Engineer: The target is the twitching motility protein PilT from Cyanophyceae: MYILNTDILLDVLKGNKQAIAWFSTLTEVPMITYTVFQELMEIVRNQEQVHQMFQFIAPLPIIWPTREESAKASAYYPQCLSYGLGSIDAEIAVCAIERSATLCTLNVKKYQVIPNLKVIKPYGRSVKEKTA

The starting nanobody, numbered sequentially along its chain, is: QVQLAESGGGLVQPGGSLRLSCSASGGSIKIVYMGWYRQAPGKQRELVASILYGFPTLTNYADSVKGRFTISRDNVEKRVYLEMNNLKPEDTAVYYCNAIDQGVEYWGQGTQVTVSS

A model of the two together, with the target as the first chain:
């Protein structure tokens, strides 16, 4: 089970070939958190972009944190700050841990410090795009 | 393996229309990404339009073609179309079909589009 961070989704939206190639290998539908959904909606600037974003997100399951998960994220937040991580990062991490899911992001180093979190970098974003 | 075959290119006057077609053979039943790129002499290959199939369906267009070009897809036949309207001399290029299937990128041989008086 994969949970996608915002950076992966933005790469797919922009047509990044490595992101799309990785996406094309998935055998099950990846998930996003509600916070990632909110971040995606904040980048749209007009009604056409809103429509396109909704079409992109509609088939993706959205994780709504439980009360317990929100409490755990709040408890993790001071430690996340010491690593340079924000409250959004704490929420995404808790949602992934509680579901035994793997967080997908280009910035694995950012999340490596969180205990029990499975994180992968599913593709490289090189200066040049590579064919598979 | 995926093989891509383009058709529909040709010579057309400014303001005219063309419809490009690309057929994919082999590969997955549903190819996640199909699109059109173009390359004018002395320029780099650039995206014209693309369509992401599966979940969700998403189309992207270069700014220079928005409102004039439409990409569409026949899900049954693994075919993608580019309807090009109100063609301009700057649209003159070789148009290439592109696909990504199971982590691998494929290109067609290209079809020439020439917009000239």
């Amino acid at each position: 089970m994969y949970i996608l961070n915002t950076d992966i989704l933005l790469d797919v939206l922009k047509g990044n070939k490595q992101a799309i190639a990785w996406f094309s290998t998935l055998t099950e539908v990846p998930m996003i958190t509600y916070t990632v959904f909110q971040e995606l909606m904040e980048i749209v600037r007009n009604q056409e972009q809103v429509h396109q974003m909704f079409q992109f997100i509609a088939p993706l399951p959205i994780i709504w944190p439980t009360r317990e998960e929100s409490a755990k994220a709040s408890a993790y937040y001071p430690q996340c700050l010491s690593y340079g991580l924000g409250s959004i990062d704490a929420e995404i991490a808790v949602c992934a841990i509680e579901r035994s899911a793997t967080l997908c992001t280009l910035n694995v180093k950012k999340y490596q410090v969180i205990p029990n979190l499975k994180v992968i970098k599913p593709y490289g974003r090189s200066v040049k795009e590579k064919t598979a | 393996q995926v093989q891509l075959a383009e058709s529909g290119g040709g010579l057309v006057q400014p303001g005219g229309s063309l419809r490009l077609s690309c057929s994919a053979s082999g590969g997955s039943i549903k190819i996640v990404y199909m699109g059109w790129y173009r390359q004018a002499p002395g320029k780099q290959r650039e995206l014209v339009a693309s369509i992401l199939y599966g979940f969700p369906t998403l189309t992207n267009y270069a700014d220079s073609v928005k409102g004039r070009f439409t990409i569409s897809r026949d899900n049954v036949e693994k075919r993608v179309y580019l309807e090009m309207n109100n063609l301009k001399p700057e649209d003159t290029a070789v148009y290439y079909c592109n696909a990504i299937d199971q982590g691998v990128e494929y290109w067609g041989q290209g079809t020439q589009v020439t917009v000239s008086s």

Analyst: All structures and binding effects here are computed, not measured.

Engineer: Does T57→S/G103→E undermine what the starting design does well?

Analyst: Yes, it is predicted to be far worse, with no reliable binding pose. Originally, T57 in CDR2 only grazes target Q55, while the backbone of G103 in CDR3 hydrogen-bonds to target S24. Glutamate may crowd that close approach, but the mutations aren't tested separately.

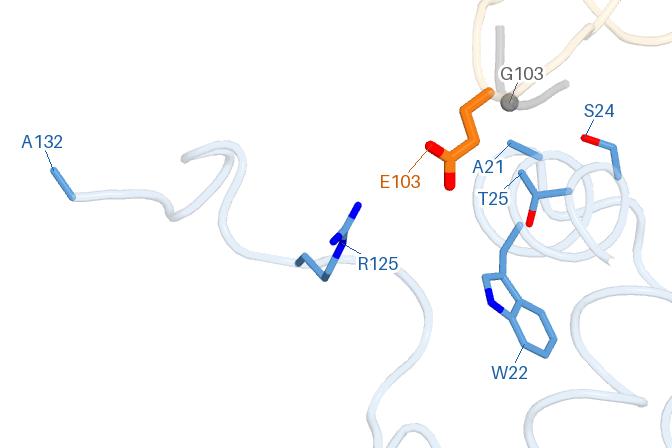
G103→E near target A21, S24 and T25, with the old side chain gray, the new one orange and target residues blue. Only one of the repeated predictions is pictured each time, with dashes for its possible hydrogen bonds; some don't hold up in repeat predictions, and the text doesn't count them.

Engineer: What does Y33→P/I100→F do to affinity?

Analyst: It sharply reduces predicted affinity, and no convincing pose emerges. Y33 in CDR1 and I100 in CDR3 normally both rest against target K17 and I20. Proline removes the aromatic ring and phenylalanine adds bulk, so either could spoil that fit.

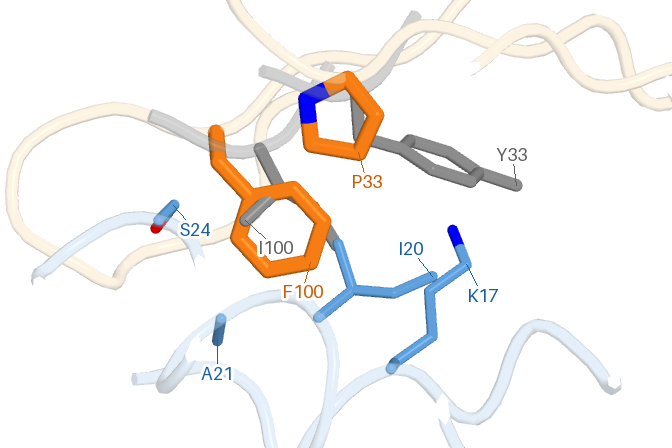
Y33→P/I100→F laid onto the earlier pose, beside target K17, I20, A21 and S24.

Engineer: Is L58→I/N98→H likely to gain or lose affinity?

Analyst: It is predicted to lose a great deal, again without a dependable pose. L58 in CDR2 originally touches target L13, and N98 in CDR3 hydrogen-bonds to target K17. Altered branching could disturb the first contact, or a larger ring the second.

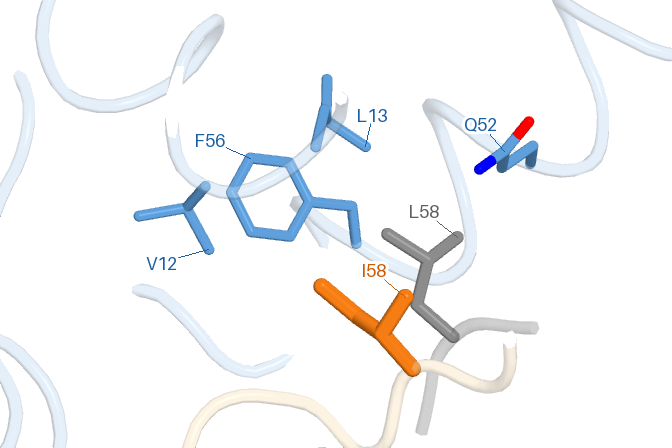
L58→I near target V12, L13, Q52 and F56.

Engineer: Is P56→Y/G103→L an upgrade?

Analyst: No, a large predicted downgrade, and the mutant can't be placed confidently. P56 in CDR2 had been lying against target Q55 and P59. Both mutants replacing the binder's G103 fail, hinting at little room near target S24, though each carries another mutation.

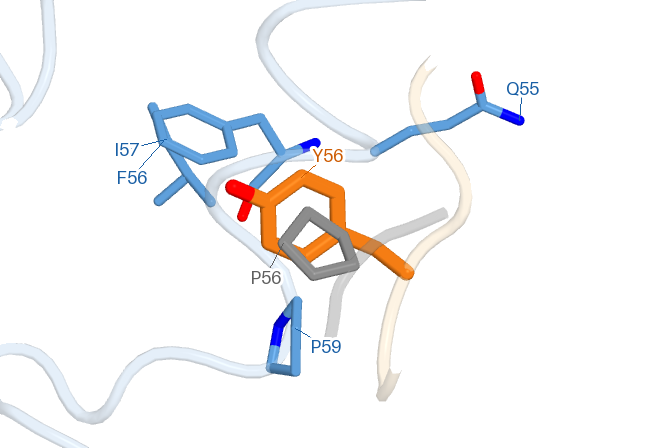
P56→Y laid onto the earlier pose, beside target Q55, F56, I57 and P59.

Engineer: How does F55→W affect the favourability of binding?

Analyst: It is essentially unaffected in the prediction, so the starting design stays. Tryptophan keeps this CDR2 position's contacts with target F23, P59 and L60 and adds V29 and P30. The binder's I100 loses target I20, however, which may offset the broader coverage.

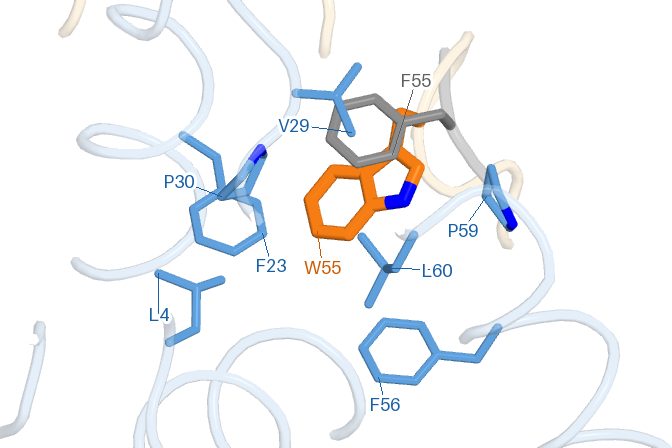
F55→W among target F23, V29, P30, P59 and L60.

Engineer: Any binding penalty from P56→G?

Analyst: None; it's a predicted bonus, making this the best design so far. Glycine only brushes target Q55 and P59, where proline sat snugly. But the binder's F55 gains target L26 and E28, and its L52 gains target F56. A more flexible CDR2 plausibly lets these neighbours settle better.

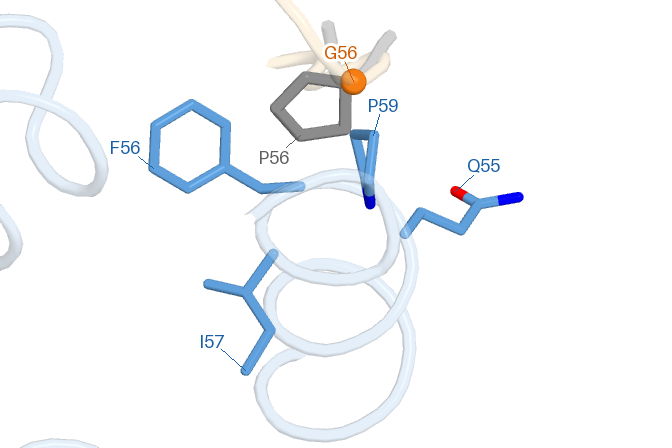
P56→G beside target Q55, F56, I57 and P59.

Engineer: Does adding G54→K undermine the best design so far?

Analyst: No, it is predicted to build on it, and is carried forward. The CDR2 glycine had no lasting contact. Lysine lies along target F23, S24 and L26 and hydrogen-bonds to the backbone of the latter two, whose carbonyl oxygens would suit its amino group. The binder's L52 also trades target F56 for F23, and its N60 gains a hydrogen bond to target Q52.

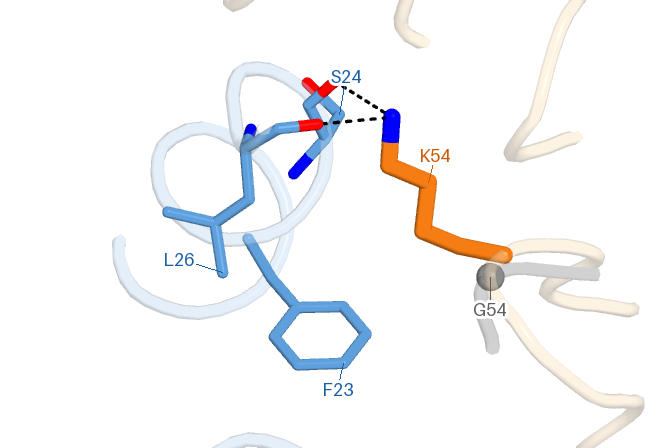
G54→K beside target F23, S24 and L26.

Engineer: What does Y33→R do to affinity?

Analyst: Predicted affinity falls steeply. Arginine keeps tyrosine's contact with target I20 but loses K17, and the binder's Y37 and N98 both lose their hydrogen bonds to that lysine. Repulsion between the positive charges is a likely cause.

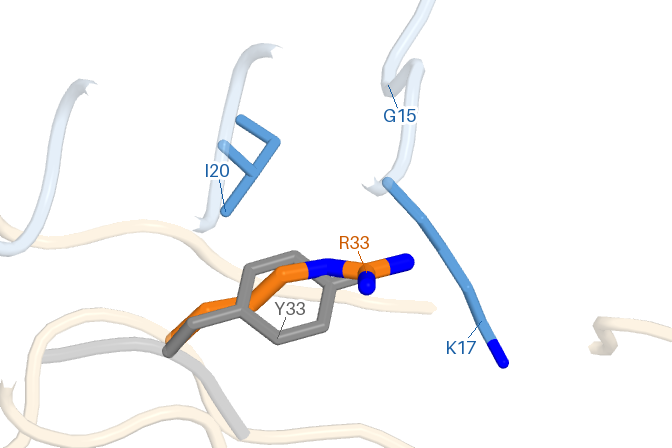
Y33→R near target G15, K17 and I20.

Engineer: Should L52→M gain or lose affinity?

Analyst: Probably neither; predicted affinity holds, and leucine stays. Methionine keeps this CDR2 position's contact with target F23 and also reaches V12 and I20. It suits these nonpolar surroundings, but the extra contacts bring no evident benefit.

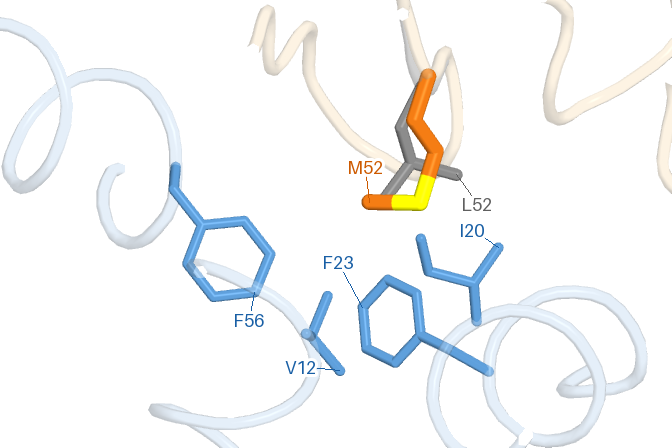
L52→M among target V12, I20, F23 and F56.

Engineer: Is Y33→E an upgrade?

Analyst: No, a predicted downgrade, though milder than arginine. Glutamate still touches target I20 and forms a salt bridge with K17, where tyrosine offered a flat surface. With either charge doing worse, the ring's packing seems to matter more than charge pairing.

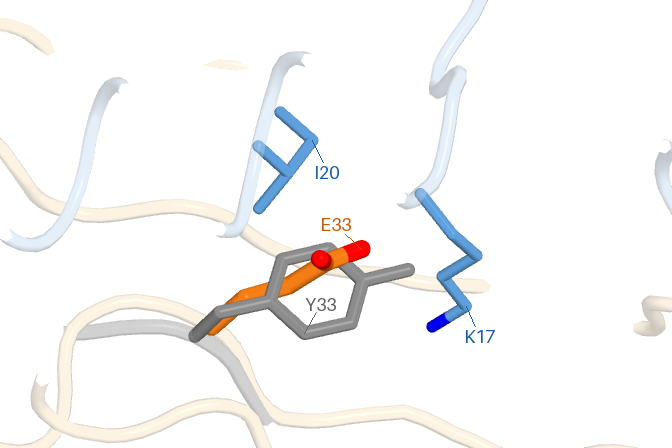
Y33→E beside target K17 and I20.

Engineer: How does F55→A affect the favourability of binding?

Analyst: It goes down in the prediction. Phenylalanine spans target F23, L26, E28, V29, P30 and P59, while alanine retains only V29 and P59. The binder's K54 also loses its hold on target S24. This largely nonpolar patch appears to need a big side chain.

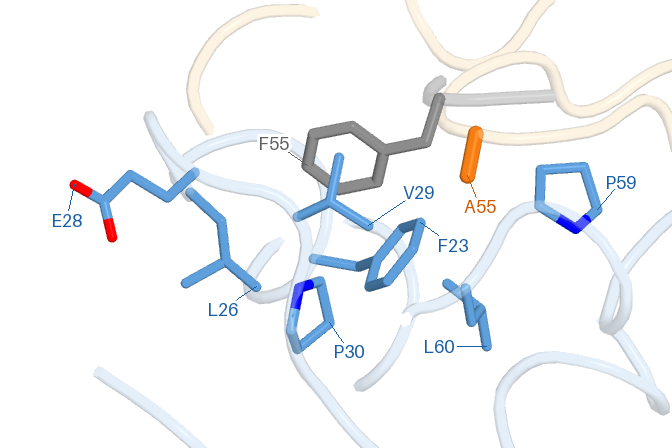
F55→A facing target F23, L26, E28, V29, P30, P59 and L60.

Engineer: Any binding penalty from I100→P/Q102→R?

Analyst: Yes, a heavy predicted penalty. In CDR3, I100 had covered target I20 and A21, and Q102 had skimmed S24 and T25. Neither replacement keeps a stable contact. The binder's G103 loses its hydrogen bond to target S24, and its Y33 and Y37 stop packing against target K17. Proline may distort the loop, but arginine could share the blame.

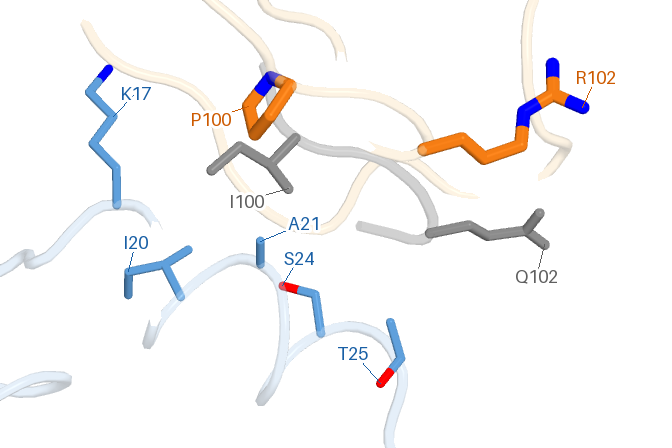
I100→P/Q102→R near target K17, I20, A21, S24 and T25.

Engineer: Does L52→I undermine the best design so far?

Analyst: Yes, predicted binding weakens. Isoleucine touches target I20 instead of F23, while the binder's K54 and L58 lose packing against target S24 and V12, respectively. Since methionine is tolerated, branching next to the backbone may be the problem.

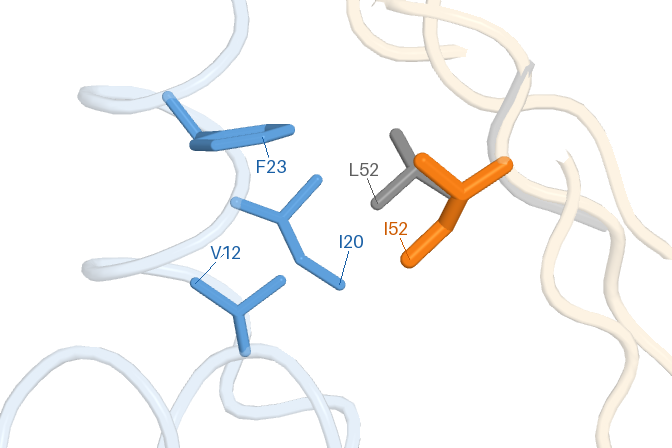
L52→I near target V12, I20 and F23.

Engineer: What does F55→W/L58→Y do to affinity?

Analyst: It raises predicted affinity, giving a new best design so far. Tryptophan covers the same target residues as phenylalanine, and tyrosine keeps leucine's contacts with target L13, Q52 and F56 while dropping V12. The binder's K54 gains a hydrogen bond to the backbone of target F23, and its T57 pairs backbones with target Q55, although its N60 loses the bond to target Q52. CDR2 may be seated better overall. F55→W alone was neutral, but in an earlier design, so tyrosine can't take sole credit.

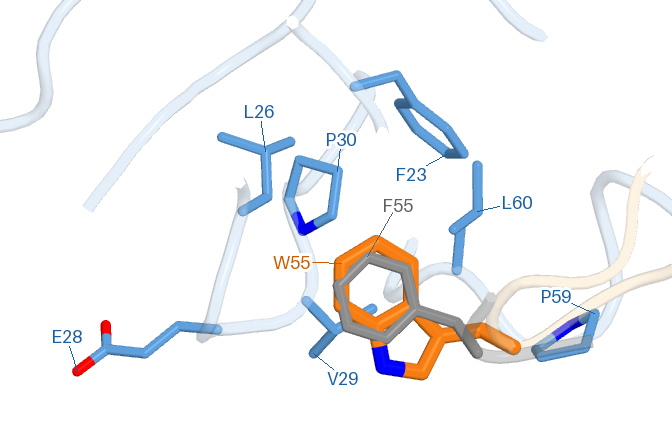
F55→W against target F23, L26, E28, V29, P30, P59 and L60.

Engineer: Is W55→M/T57→N likely to gain or lose affinity?

Analyst: It is expected to lose substantially. Methionine touches target F23, P59 and L60 but gives up tryptophan's contacts with L26, E28, V29 and P30. Asparagine loses threonine's backbone pairing with target Q55 and F56, and the binder's K54 loses its bonds to target F23 and S24. Either mutation could be loosening CDR2.

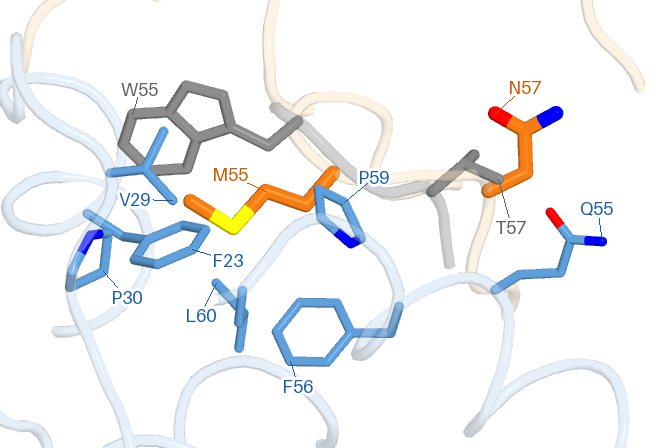
W55→M/T57→N near target F23, V29, P30, Q55, F56, P59 and L60.

Engineer: Which design is best overall?

Analyst: The one carrying G54→K/F55→W/P56→G/L58→Y, predicted to bind far better than the start, with a confidently modelled interface: QVQLAESGGGLVQPGGSLRLSCSASGGSIKIVYMGWYRQAPGKQRELVASILYKWGTYTNYADSVKGRFTISRDNVEKRVYLEMNNLKPEDTAVYYCNAIDQGVEYWGQGTQVTVSS

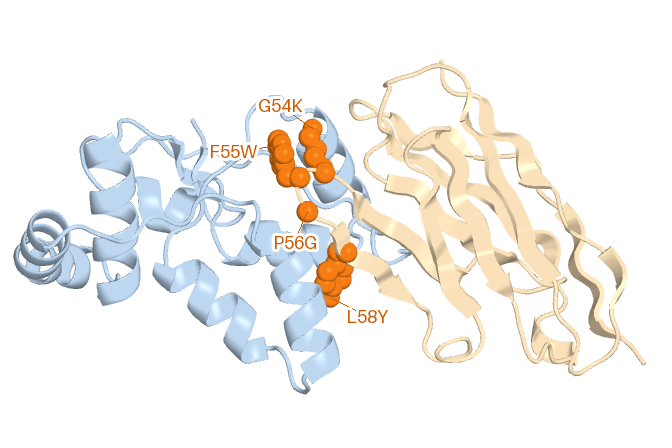
The final complex, with the target pale blue, the binder pale orange and the changed side chains as orange spheres.

Engineer: What does this target want from a binder?

Analyst: Around target K17, I20 and A21, the predictions favor the binder's aromatic Y33 and nonpolar I100, with Y37, N98 and E105 supplying polar partners for the lysine. They also favor keeping the binder's Q102 and G103 backbones bonded to target S24.

In CDR2, they favor leucine or methionine at 52, lysine at 54 to reach the target's backbone, and a large aromatic at 55 over the patch around target F23, V29 and P59. Next come a flexible glycine at 56, T57 pairing backbones with the target and, at least alongside W55, tyrosine at 58 against target L13 and F56.

They disfavor charge at binder position 33, especially positive, isoleucine at 52 and a small side chain at 55. Bulk at 103 and proline at 33 or 100 also look risky, though that evidence comes only from double mutants.